Designing a minibinder against a YlbF family regulator

The target is a YlbF family regulator from Eubacteriales.

Target sequence: MNSELYLKASELAEAIHNSPEAIEVREAEKKIREDKVANNLNERWQKVYQRVQKDLEEGKELSEQDQRSIEFIEAKVENHPVLLNYMAAHNKFTALLQEINNILTGALQFDTADPEEDACITCPAHATCKDKDGNTECDKFISQNNNM

Starting binder sequence: LRELIRMIRPSLQFLMYEIRKARRYRRESKLSPEEEREVDREERELIFQYRQNARLAQILEDIAQ

Computed backbone of the complex, before any changes:
């Protein structure tokens, strides 16, 4: 890697780290650690997702045990104000990251890395076009989703 | 760089969670064609965001090496 490129990337990472969005995320994380119930729910939520993340990215169906586990913990998290605030802070941080990603993909030409337009969504990976009233567009997109 | 990578991973988890919610909502609800298109559009936006942030995390990890 070019040393100038590395320096610029490090400066960007520092700016993101010091952004109001990142500060809000870290403040929300602190509130989680100060609340025993929220901390326990968050740890369980992270562990469930770590166990199933590959399956979800590959579009695989989860086992009944995993499906019940994830649904159970999600219901608990959705009713906890500290965890809802943490999710809201991350949504703002994700929006900042998307703005940065748009700048980076323009510079690095990653347009083809997200082939929504030209992806044969229904085609080779998982061509199941499910229950979108037969709309081909939806079927293509759903197949892409299952590969996450 | 490593602190930023640490903060991106929960964002990926939360995006996947939102994608799962959108898929469940579409499966369990009787939606009009217009409602179906709106929820489908939201799901596609979430997947795009997921891929972009995962790509950013990969780039940052490559730089940190």
């Amino acid at each position: 890697m070019n040393s100038e490129l590395y320096l610029k990337a490090s400066e960007l990472a520092e700016a993101i780290h010091n952004s109001p969005e990142a500060i809000e995320v870290r403040e929300a994380e602190k509130k989680i650690r100060e609340d025993k119930v929220a901390n326990n729910l968050n740890e369980r939520w992270q562990k469930v997702y770590q166990r199933v993340q590959k399956d979800l990215e590959e579009g695989k169906e989860l086992s009944e045990q995993d499906q019940r586990s994830i649904e159970f913990i999600e219901a608990k998290v959705e009713n906890h104000p500290v965890l809802l605030n943490y999710m809201a802070a991350h949504n703002k941080f994700t929006a900042l990251l998307q703005e940065i990603n748009n700048i980076l993909t323009g510079a690095l030409q990653f347009d083809t890395a997200d082939p929504e337009e030209d992806a044969c969504i229904t085609c080779p990976a998982h061509a199941t076009c499910k229950d979108k009233d037969g709309n081909t567009e939806c079927d293509k997109f759903i197949s892409q989703n299952n590969n996450m | 760089l490593r602190e930023l990578i640490r903060m991106i991973r929960p964002s990926l988890q939360f995006l996947m969670y939102e994608i799962r919610k959108a898929r469940r909502y579409r499966r369990e609800s009787k939606l009009s064609p217009e409602e179906e298109r709106e929820v489908d559009r939201e799901e596609r936006e979430l997947i795009f965001q997921y891929r972009q942030n995962a790509r950013l995390a990969q780039i940052l990890e490559d730089i940190a090496q």

All structures and binding changes described here are computed predictions, not measurements.

1. Is there any binding benefit from the binder mutations M16Y and I19E? Result: None. They are a large predicted liability. In the binder's first helix, M16 rests against target Y49, L56 and E57, while I19 has no stable partner. The mutant cannot be placed reliably on the target, so neither mutation can be singled out. The starting design remains the template, the best design so far, on which the next round builds.

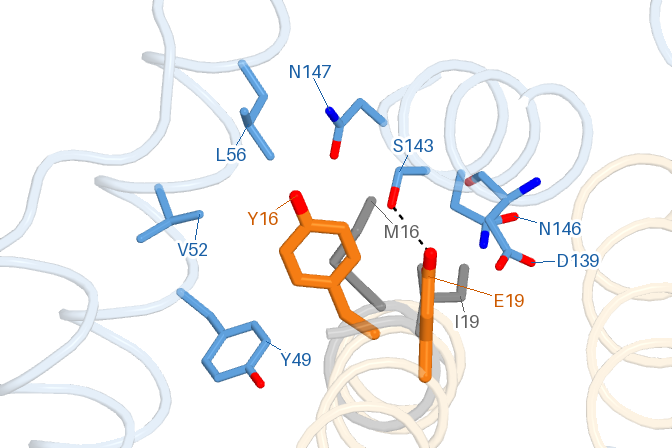
M16Y and I19E near target Y49, V52 and L56, with old side chains gray, new ones orange and target residues blue. Throughout, dashed lines are the polar contacts of just the one model drawn; some don't hold up in repeat predictions, and the text doesn't count them.

2. Could F14G with R44K give the binder a tighter hold on the target? Result: No, the predicted hold stays similar, and the template is unchanged. Glycine gives up the ring that lies against target W45, Y86, M87 and H90, and the binder shifts. Position 44, in its second helix, makes no lasting contact as either residue. The ring may be less important than its contacts suggest.

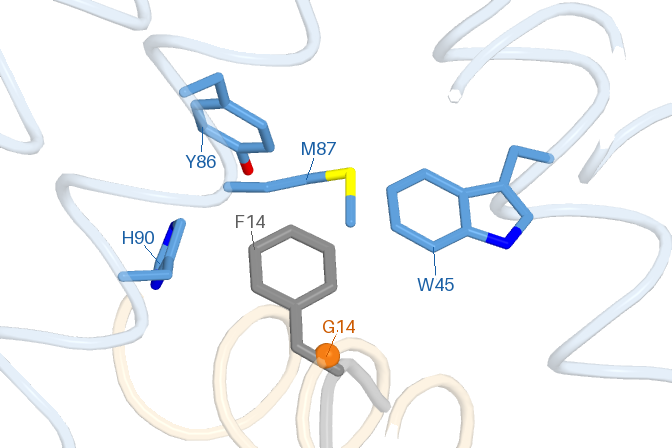
F14G beside target W45, Y86, M87 and H90.

3. Is the interaction with the target likely to be reinforced by Q13Y? Result: Yes, it is predicted to be reinforced. Tyrosine keeps this first-helix position against target Q46 and Y49 and also reaches Q50. The binder repositions, bringing its R20 and R23 against target M148, so the gain may come from both the broader side chain and the new placement. Q13Y joins the template.

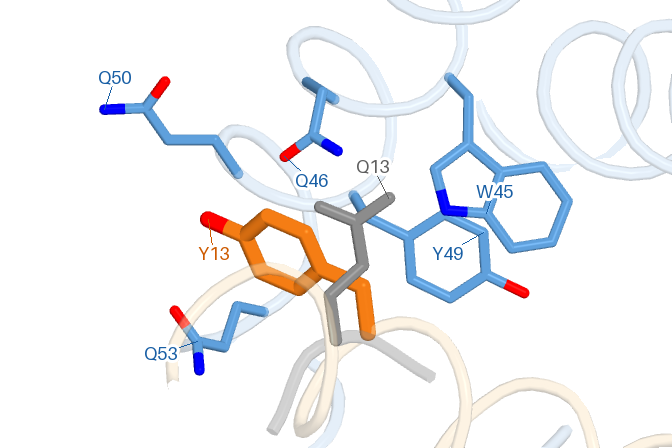
Q13Y among target Q46, Y49 and Q50.

4. Does R44K alone bring any binding benefit? Result: None. It is a predicted liability and is dropped. In the new template, binder R44 touches target T136 and D139, and lysine loses both. The charge is the same, but arginine's longer, flatter end probably matters once it has a surface to lie against.

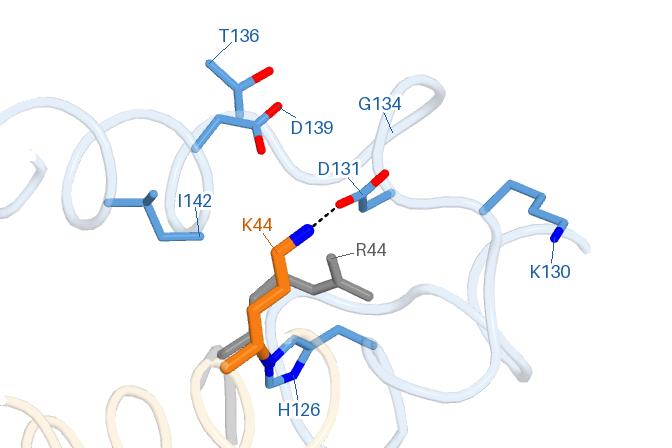
R44K near target T136 and D139.

5. Could Y13F with Y50M tighten the binder's hold? Result: No, the modelled hold is far looser. F13 keeps the target neighbors of Y13. On the second helix, M50 still touches target E57 but loses tyrosine's hydrogen bonds to Q53 and E57 and its contact with F141. Those losses are a plausible cause, though the binder also shifts and neither mutation is tested alone. Both are discarded.

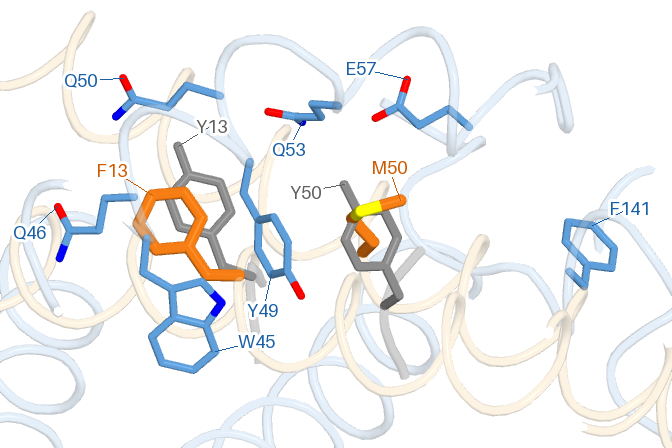
Y13F and Y50M with target Y49, Q53, E57 and F141.

6. Is R23M likely to reinforce the interaction? Result: No, it is predicted to undermine it. Binder R23, in the first helix, leans on target M148, whereas methionine finds no steady partner. Binder R20 also parts from M148, suggesting that the mutation loosens the hold on the target's tail. The template keeps R23.

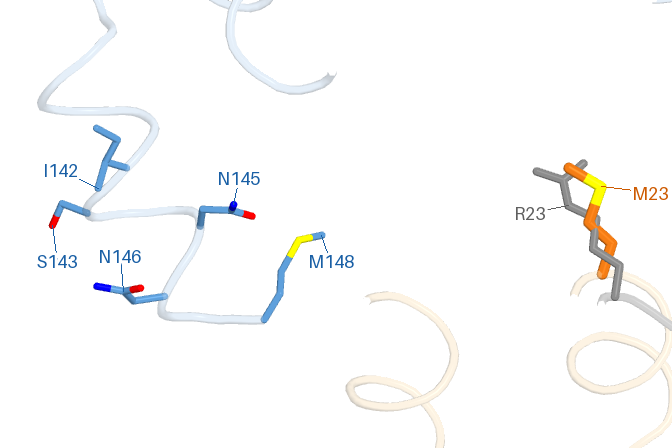
R23M near target I142, N145 and M148.

7. Is there any binding benefit from F14V with R44K? Result: No benefit and no harm are predicted, so neither is carried forward. Valine retains target W45, M87 and H90 but loses Y86, and lysine again lets go of target T136 and D139. Since R44K alone hurts this same template, valine may be offsetting that cost, although the contacts do not show how.

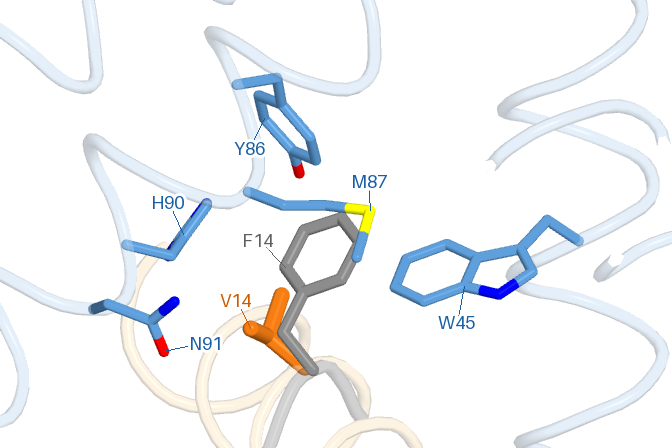
F14V beside target W45, Y86, M87 and H90.

8. Could R20L give the binder a firmer hold? Result: No, a looser hold is expected. From the first helix, R20 forms a salt bridge with target E74, hydrogen bonds to the N147 backbone and touches I70 and M148. Leucine nestles among target Y49, L56, L62 and I70, but this hydrophobic packing apparently cannot replace the polar bonds. R20 stays.

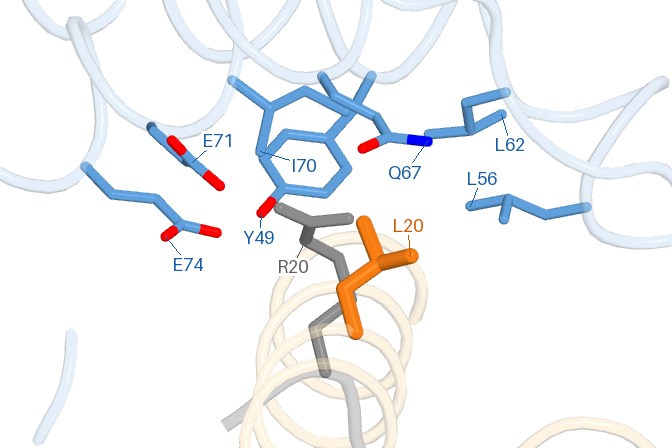
R20L among target Y49, L56, L62, I70 and E74.

9. Is the interaction likely to be strengthened by Y13W? Result: No, it is predicted to be severely undermined. Tryptophan keeps target Q46 and Y49 and trades Q50 for W45 and Y86. The binder moves, and its M16 leaves target L56 while its R20 and R23 leave M148. The bulkier ring may fit only at the expense of other contacts. The template keeps Y13.

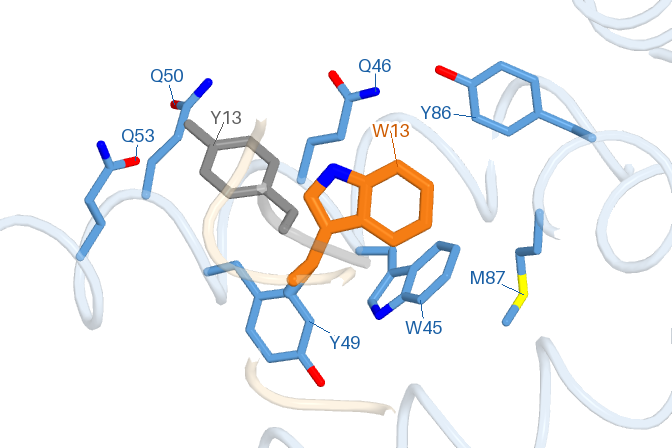
Y13W among target W45, Q46, Y49 and Y86.

10. Does binding benefit from E3K with Y17L? Result: No, this first-helix pair is a predicted liability and is set aside. Binder position 3 touches target H17 with either charge. Leucine at 17 stays against target W45, E74 and E78 but loses M87 and tyrosine's hydrogen bond to E78. The missing bond may matter, though a cost from E3K cannot be excluded.

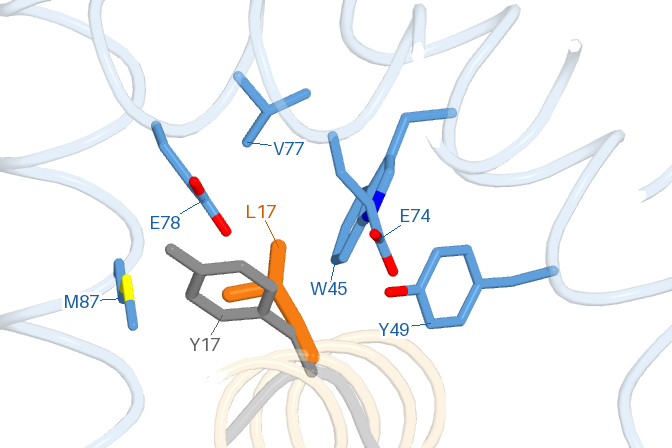
Y17L beside target W45, E74, E78 and M87.

11. Could R23K tighten the hold on the target? Result: No, the computed hold is looser, and R23 remains. Lysine touches target I142 and N146 in place of M148, while binder Y50 loses its hydrogen bond to target E57. Together with round 6, this suggests that neither a long side chain nor a positive charge is enough to stand in for arginine here.

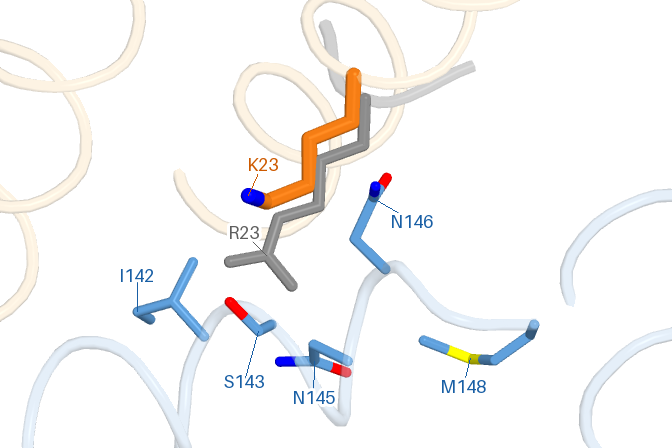
R23K near target I142, N146 and M148.

12. Is Y17R likely to reinforce the interaction? Result: No, it is predicted to be left much as it is. Arginine gives up target W45 and M87 but meets Y49 and forms salt bridges with E74 and E78. Pairing with these acidic residues may make up for the lost ring, something leucine cannot do. Y17 stays in the template.

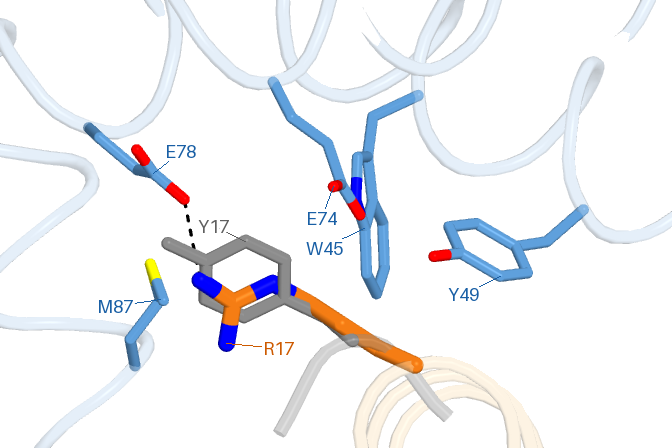
Y17R beside target Y49, E74 and E78.

13. Is there any binding benefit from Y13M with F14V? Result: Yes, a predicted benefit. M13 lies against target W45, Q46 and Y49, giving up Q50, while V14 keeps M87 and H90 and releases W45 and Y86. Hydrogen bonds appear from binder E18 to target N91 and from binder Y50 to target Y49. Flexible methionine may use room that the smaller valine frees near W45, but the credit belongs to the pair. Both enter the template.

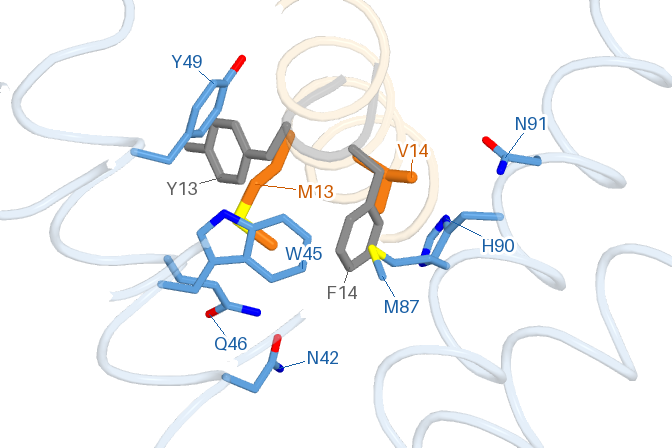
Y13M and F14V among target W45, Q46, Y49, M87 and H90.

14. Could R51K give the binder a tighter hold? Result: No, the modelled hold stays similar. In the second helix, R51 hydrogen bonds to the backbone of target E137, whereas lysine rests on target F141. The exchange seems to matter little, and the template is unchanged.

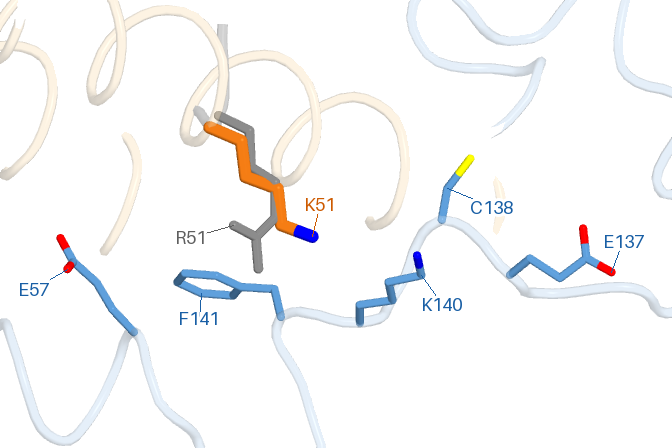
R51K near target E137 and F141.

15. Is the interaction likely to be reinforced by R9L? Result: No, it is expected to stay about as it is. Binder R9, in the first helix, only grazes target Q53, and leucine makes no lasting contact. There appears to be little to lose or gain, and R9 is retained.

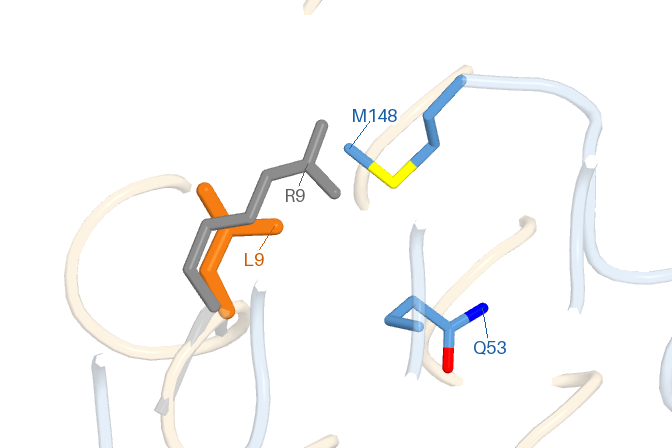
R9L near target Q53 and M148.

16. Does L15F offer any binding benefit? Result: None. It is a large predicted liability. L15, in the first helix, sits against target T94, and phenylalanine fails to keep that contact. The binder shifts, and its P10 and S11 come away from target H90. The ring is probably too bulky for this spot, so the template keeps leucine.

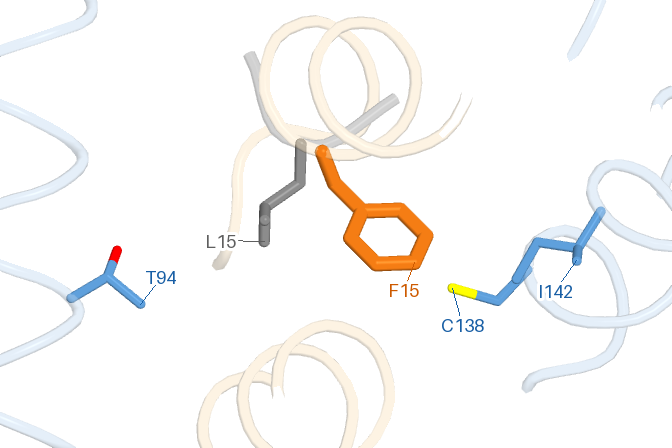
L15F beside target T94, C138 and I142.

17. Could L1F with R51Q firm up the hold? Result: No, the predicted hold stays similar, and neither is kept. At the binder's tip, F1 gains a contact with target A13 that leucine lacks, while Q51 loses arginine's bond to target E137. The effects may cancel, or both may be small.

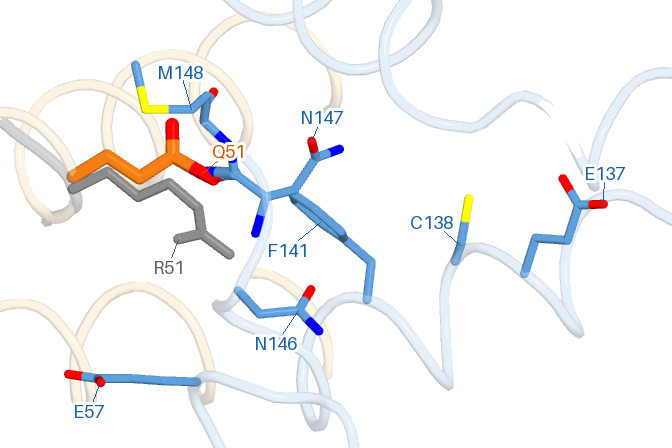
R51Q near target E137, C138 and F141.

18. Is M16I likely to strengthen the interaction? Result: No, it is predicted to undermine it greatly. Methionine spans target Y49 and L56, but isoleucine reaches only Y49. The binder shifts and loses its hydrogen bonds to target H90 and Y49. A shorter, branched side chain seems a poor substitute even though it is also hydrophobic. M16 stays.

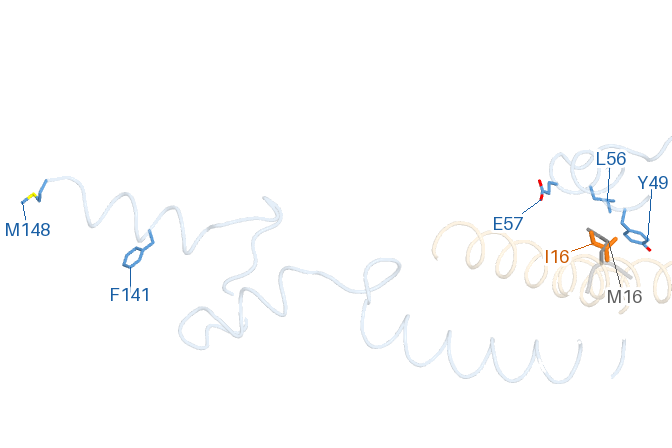
M16I beside target Y49 and L56.

19. Is there any binding benefit from P10N? Result: Yes, a predicted benefit. Proline rests on target H90, whereas asparagine hydrogen bonds to target Q46. Binder I8 now meets target F93 and binder N53 bonds to target T94, though some contacts are lost, including binder M16 with target L56. The new bonds may help, as may removing a proline from within the first helix. P10N joins the template.

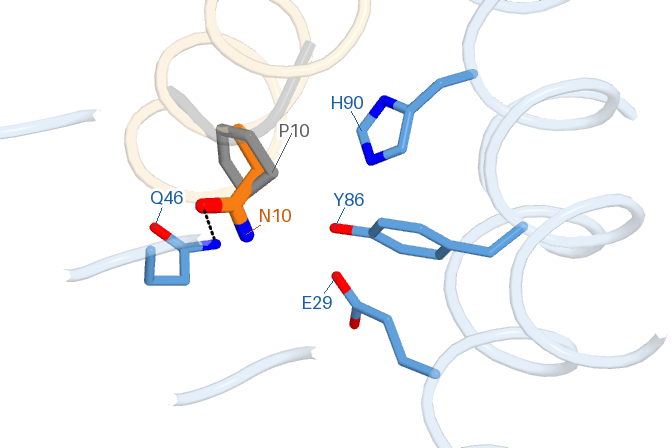
P10N near target Q46 and H90.

The best design overall carries P10N, Q13M and F14V, and is predicted to bind far better than the start, with a confidently modelled interface.

Final binder sequence: LRELIRMIRNSLMVLMYEIRKARRYRRESKLSPEEEREVDREERELIFQYRQNARLAQILEDIAQ

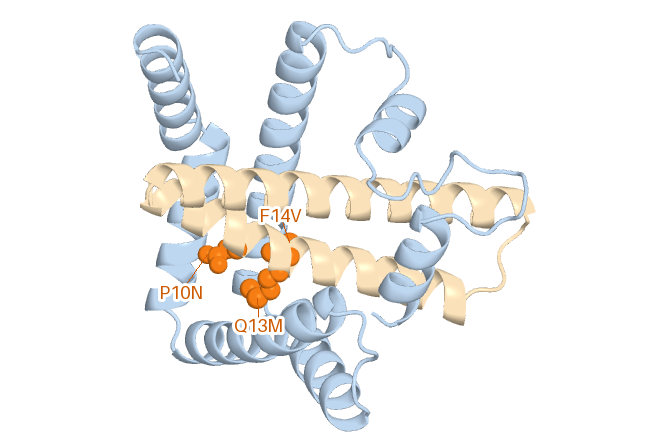
The whole final complex, with the target pale blue, the binder pale orange and the side chains changed by P10N, Q13M and F14V as orange spheres.

What does this target want from a binder? The predictions favor a first helix that lays moderately sized hydrophobic side chains along the target: M13 on W45 and Y49, V14 on M87 and H90, L15 on T94, and M16 on Y49. Binder L4, M7 and I8 extend this surface around target F93, although no round tests them.

Around that core, the predictions favor matched polar partners. These are asparagine at binder position 10 for target Q46, tyrosine or arginine at 17 for target E78, and arginine at 20 for target E74. Arginine is also preferred at 23, by the target's tail, and at 44 when that position reaches the target. Binder Y50 looks worth keeping for its hydrogen bonding, though the evidence comes from a paired mutation. Positions 1, 9 and 51 appear tolerant of the replacements tried.

The predictions disfavor tryptophan at binder position 13, phenylalanine at 15, isoleucine and possibly tyrosine at 16, and the nonpolar replacements tried at 20 and 23. They also warn against assuming that a similar residue is a safe one, since keeping the charge or the hydrophobic character can still lose the reach and shape that a contact needs.